An exposed phenylalanine on a loop of Pseudomonas filamentous hemagglutinin offered a broad, greasy ring to build an interface around. This protein was the target for a nanobody design run in which a script made replacements in the current lead, one mutant at a time. Every structure here was predicted, and every gain or loss in binding was a computer model's estimate, with nothing measured.

The target sequence: MVGGLVGNLASGRVDTSHAKGSVSGGQSSRVGGLVGMNAGQISTSSAFATVKGGYYASLGGLVGMNTSSVLLSSASGKVNFSPAYGQLYGGLIGVNFGQQYLNSVSGAALDVPMIGRNLRF

The starting nanobody: EVQLLESGGGEVQPGGSLRLSCAASGFTMKGQLFSWYRQAPGKQREWVSTIFDDGDTPYAESVKGRFTISRDNAKNTLYLQMSSLRAEDTAVYYCAKLPLLNNPLLSINGILYWGQGTLVTVKP

The predicted pose of the binder on its target:
């Protein structure tokens, strides 16, 4: 679990927070420009980070994997996926189980779908 | 043939406990990704918890601290231990075998399977 600000937000909140630069994870990692794994609340936050990972990683421009909530947040960095690596990747969220709304993507984050895999049914 | 069969639902008093089981057949549970979902009357189906191969078990905020997902690979069975049950936990509970997050392809690895559900009713 790797994030530009927080690797694993197990609870609590990240509000009005911003990350830049690059974020890299290994095999099967959850990599987000801001938060790798979100089980808390993210709001009003942004990431401008290049995101990459190893084989089978879940890559998000903002959040690698979301199980809680992401709102009013944005991503604009490049999700630097590798076609042969079996990765899941989204400009905002790599894999989503939880709530997300009023979020946006721009810039290089538009080069891929906003959500890589949506498992919120 | 792949099948998921839930059991263990029923009526329970507030504050009570239940253990749900989901027996998998037609494939080996080890290496696969499983979740519990639930659907209350008049509501959309919601995610409850997932168990990952590495043992990570995230939970929805509404059930954290009260529910525990687990599995027994030798019995090919997924479990949900529910405690401190509340009226809002009344729902049909479904187990699901999810597509693997890192495996695109073939056969059951890329396929979503649902159980038929088991009803949990928390009495007033």

That phenylalanine was the target's F97, and the nanobody initially surrounded it with framework W47, T50 and F52 from CDR2, and L98 from CDR3. Another target ring, F121, lay against the binder's Y37, L112 and W114, while target R30 formed a salt bridge with binder D56.

The first mutant, T50->L, ranked worse than the starting design. Threonine had rested against target F97, and the leucine version could not be placed reliably on the target. The larger side chain may have lacked room beside the ring.

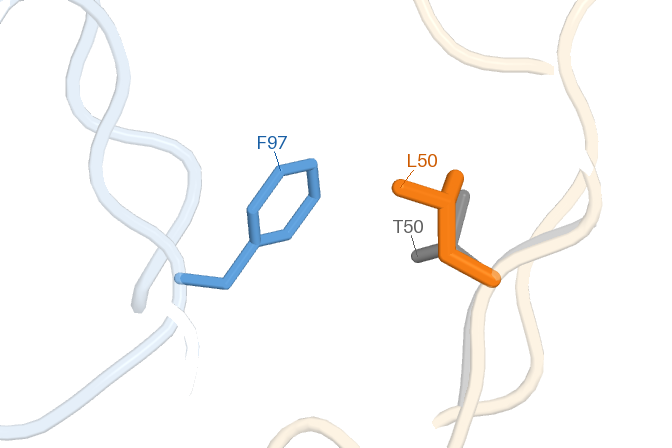
T50->L beside target F97, with the old side chain in gray, the new one in orange and the target in blue. In every panel, a dashed line is a polar contact in that particular model; a bond that most other predictions lack is treated as absent in the text.

T50->M/L98->Y ranked far worse. Both original residues had touched target F97, and the mutant gave no dependable pose. Crowding around the ring was a plausible cause, though the blame could not be divided between the replacements.

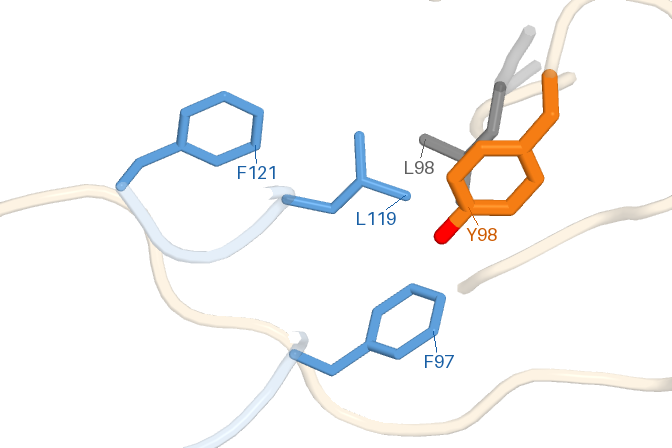
L98->Y with target F97, L119 and F121.

In CDR3, L101->W ranked worse. Leucine had made hydrophobic contact with the target's L88 and V95. The model could not settle on a complex with tryptophan there, so a poor fit for the bulky indole was only a guess.

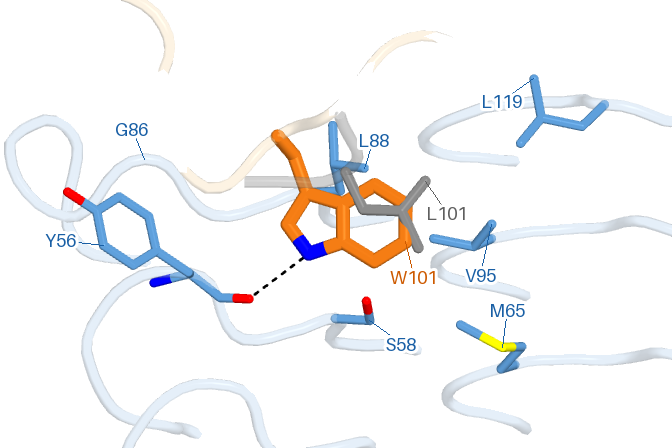
L101->W among target residues including Y56, L88 and V95.

With F52->R, the design ranked far worse. The CDR2 phenylalanine had lain against target R30, M65 and F97, whereas the mutant's placement was uncertain. Arginine would have brought a positive charge to a largely nonpolar patch beside another arginine, probably a mismatch on both counts.

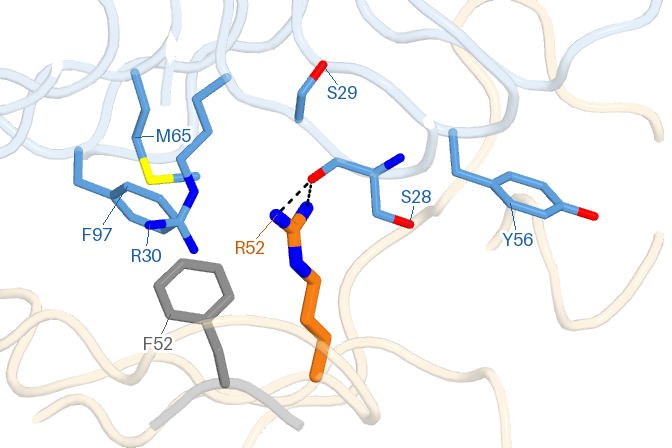
F52->R near target R30, M65 and F97.

G110->E ranked about the same, leaving the starting design as the current lead. This CDR3 glycine had no consistent contact with the target, and glutamate added a salt bridge to target R117. Surface ion pairs often barely repay the cost of shedding water, which might explain the lack of benefit.

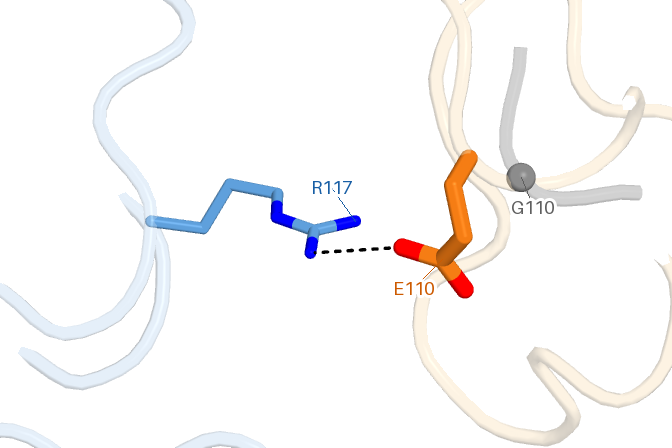
G110->E and target R117.

The CDR1 replacement L33->W ranked better and became the current lead. Leucine had made no lasting contact, but tryptophan reached target L88. Elsewhere, binder P99 gained target L119, and binder L101 traded target V95 for G86. Binder N102 left target Y56, and binder K64 lost its hydrogen bond to the backbone of target A10. The large ring seemed to cover unused hydrophobic surface, enough to outweigh those losses.

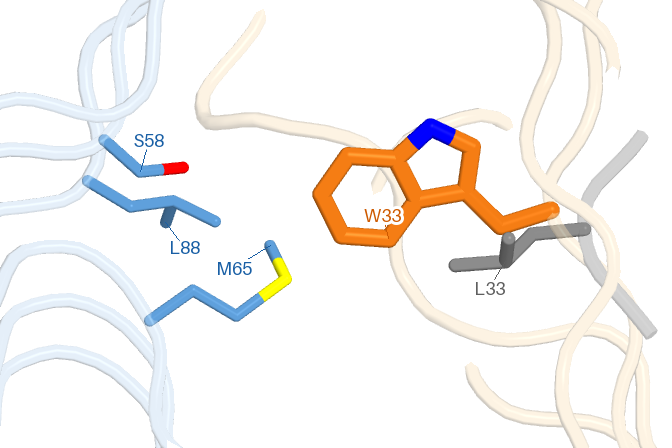
L33->W with target S58, M65 and L88.

Made on that background, P99->Y ranked worse. The CDR3 proline had nestled against target R117 and L119 while its backbone hydrogen-bonded to R117. Tyrosine only grazed R117, and other CDR3 contacts shifted, with I111 taking over from L112 against target F121. The compact proline apparently held the loop to this surface in a way the aromatic ring could not.

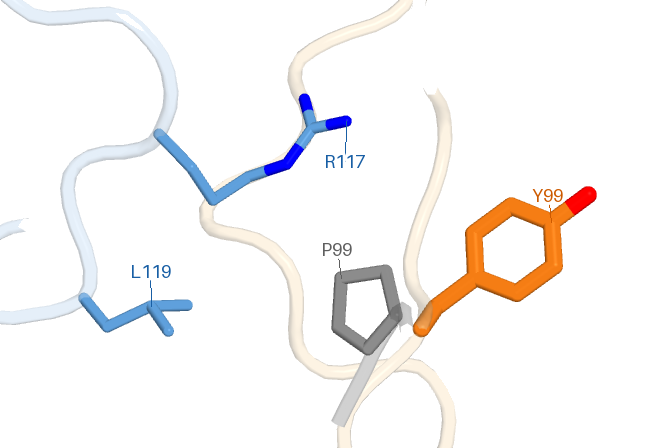
P99->Y beside target R117 and L119.

Next door, L98->Q also ranked worse. In the current lead, leucine touched target F97 and L119, but glutamine leaned on R117 instead, and binder P99 lost its packing against target R117 and L119. New contacts from binder W33 and L112 did not make up the difference. A polar amide was probably a poor substitute in this greasy spot.

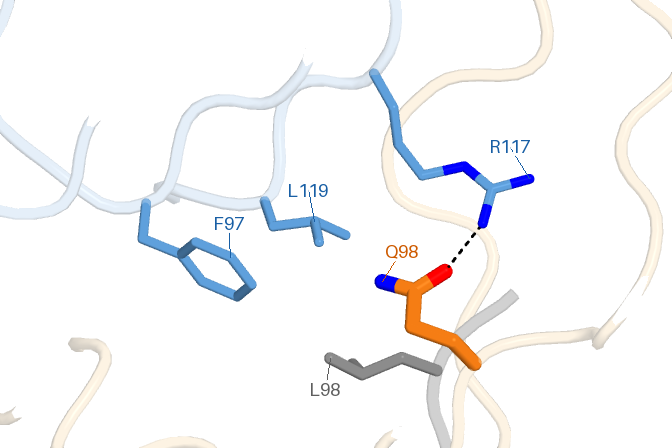
L98->Q with target F97, R117 and L119.

F52->I/N102->D left the ranking essentially unchanged and was not kept. Isoleucine held on to target R30 and M65 but no longer reached F97, while aspartate turned asparagine's hydrogen bond with target R117 into a salt bridge. Both replacements could have been neutral, or a gain from one could have cancelled a loss from the other.

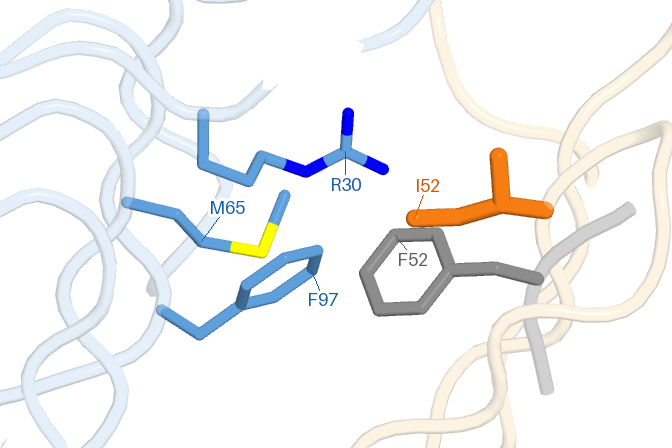
F52->I with target R30, M65 and F97.

The pair F52->Y/L98->Y ranked far worse. Both original side chains had bordered target F97, and no trustworthy pose emerged with the tyrosines. L98->Y had now appeared in two mutants that fell steeply, which made it a suspect, but it was never tested alone, and the added hydroxyl at position 52 could also have hurt.

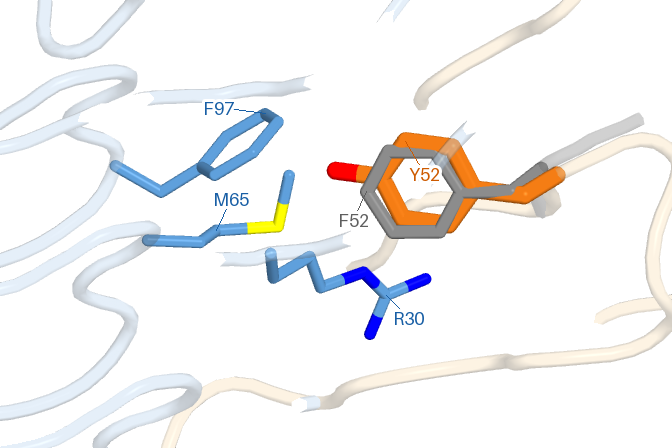
F52->Y laid onto the earlier design's pose, with target R30, M65 and F97.

D56->Q/N102->P ranked better, and both replacements joined W33 in the current lead. In CDR2, glutamine made a hydrogen bond to target R30 in place of aspartate's packing and salt bridge. In CDR3, asparagine had hydrogen-bonded to target R117; proline did so through its backbone and also settled against target G86 and L88. Extra packing and a stiffer loop offered an appealing explanation, although neither replacement could be credited separately.

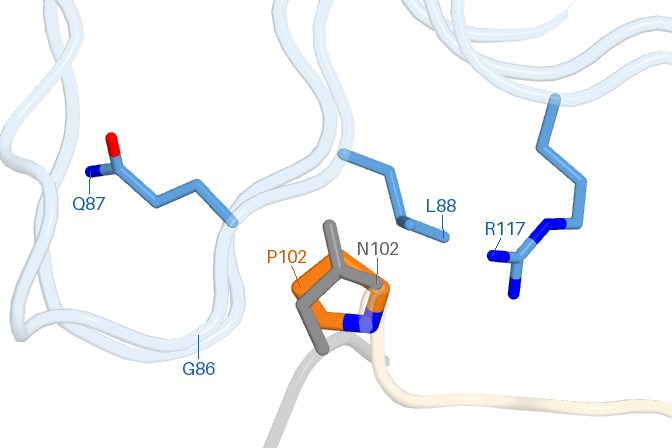
N102->P with target G86, Q87, L88 and R117.

F52->L ranked better and was carried forward. Where phenylalanine had touched target R30, M65 and F97, leucine touched only M65, and binder Q56 lost its hydrogen bond to R30. Binder W33, however, gained contact with target M65, V95 and L119. A smaller side chain that was still hydrophobic may have let the tryptophan sit more snugly, a reminder to look at the neighbors of any replacement.

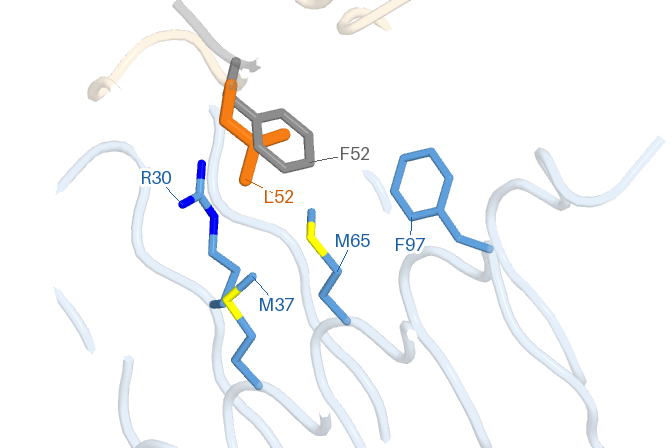
F52->L among target R30, M37, M65 and F97.

Y59->L made no real difference to the ranking, so the current lead stood. Tyrosine and leucine alike merely brushed target T67, suggesting that this CDR2 position was too peripheral to matter much.

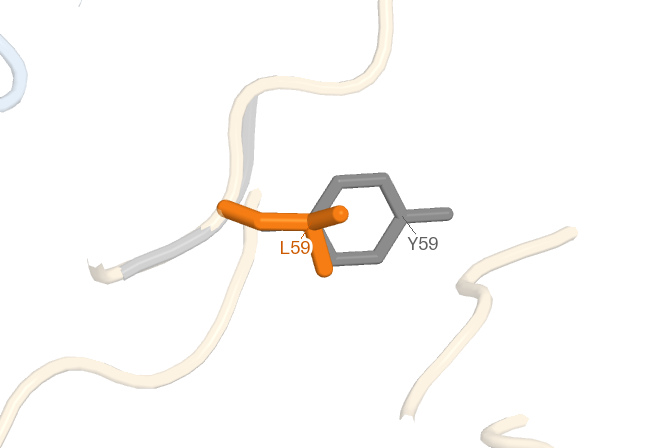
Y59->L, with no target residue close enough to be drawn.

D53->E/Y59->F ranked about level with the current lead and was set aside. Glutamate preserved aspartate's salt bridge to target R30, and phenylalanine skimmed target T67 as tyrosine had. Both CDR2 replacements were conservative, and the interface chemistry hardly changed.

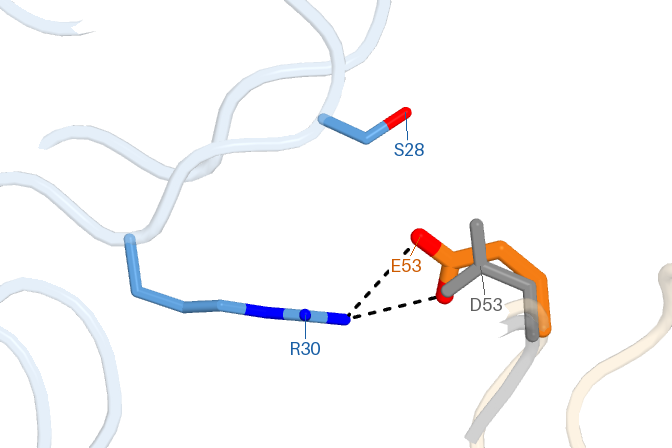
D53->E near target S28 and R30.

The mutant L52->D ranked far worse. Aspartate gave up leucine's contact with target M65 for a salt bridge to R30, while the binder's D53 and D54 lost their own bridges to that arginine. Binder W33 also came away from target L119, and new CDR2 contacts with target S28 did not compensate. The acid seemed to compete for an arginine that already had partners, while putting charge where a hydrophobic group fitted better.

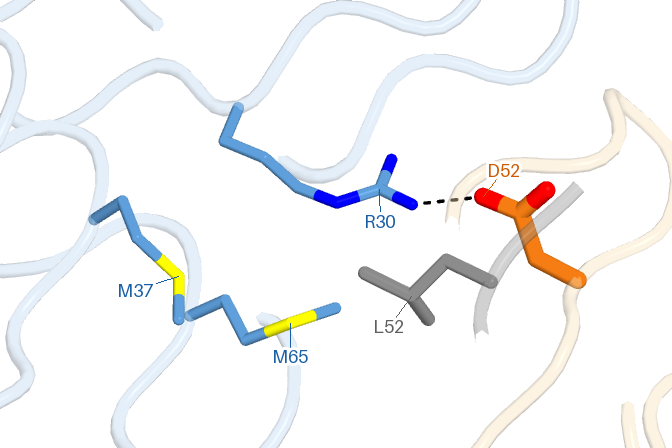
L52->D with target R30, M37 and M65.

P99->K ranked worse than the current lead. Lysine retained the backbone hydrogen bond to target R117 but lost proline's packing against R117 and L119. Like charges may have added a penalty, but since tyrosine had also lost ground here, the simpler inference was that proline's shape mattered.

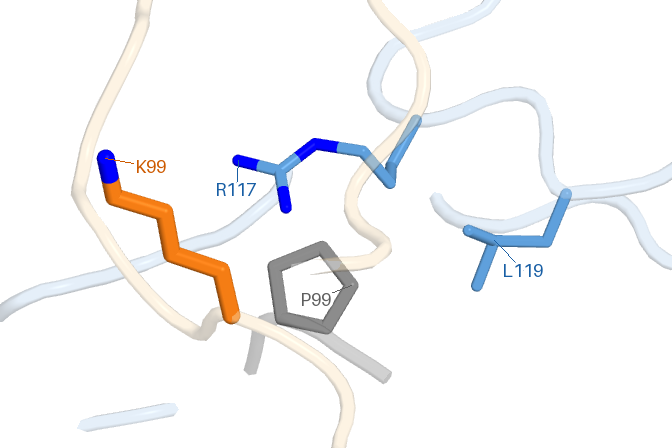
P99->K beside target R117 and L119.

Further along CDR3, L112->Y ranked worse. Either side chain lay against target F121, so the local contact did not explain the drop. Binder D53 gained a hydrogen bond to target S28, while binder P99 and L101 lost packing against target R117 and G86, respectively, hinting that the larger ring had nudged the loop.

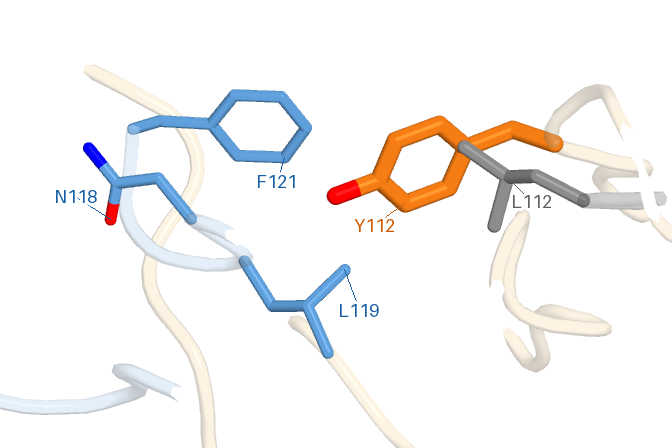
L112->Y with target N118, L119 and F121.

The best design overall carried L33->W/F52->L/D56->Q/N102->P. It ranked far better than the starting nanobody, and its interface was predicted with confidence.

Its sequence: EVQLLESGGGEVQPGGSLRLSCAASGFTMKGQWFSWYRQAPGKQREWVSTILDDGQTPYAESVKGRFTISRDNAKNTLYLQMSSLRAEDTAVYYCAKLPLLPNPLLSINGILYWGQGTLVTVKP

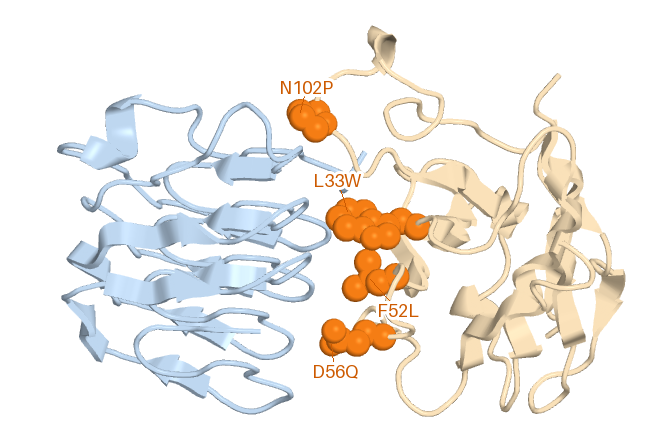
The final complex, with the target in pale blue, the binder in pale orange and the side chains that differ from the start as orange spheres.

What the predictions favored against this target was a closely fitted hydrophobic face. The binder's W47, T50 and L98 enclosed target F97, and its Y37, L112 and W114 covered target F121, with Y37 also hydrogen-bonding to the backbone of target L119. A large aromatic was welcome at binder position 33, where tryptophan spanned target M65, L88, V95 and L119, alongside a medium-sized nonpolar residue, leucine, at 52. In CDR3, the preferred arrangement had prolines at 99 and 102 and leucine at 101, combining side-chain packing with backbone hydrogen bonds to target R117. Acids at binder positions 53 and 54 paired with target R30, while position 56 could be a neutral glutamine, which ended up against target M1.

The predictions argued against charge of either sign at binder position 52, a polar residue at 98, giving up the proline at 99, and extra bulk at 50, 101 or 112. Position 59 tolerated both replacements tried. No mutant that introduced a new salt bridge ranked better, and the gains in predicted binding all came with added nonpolar packing on the target surface around L88 and M65.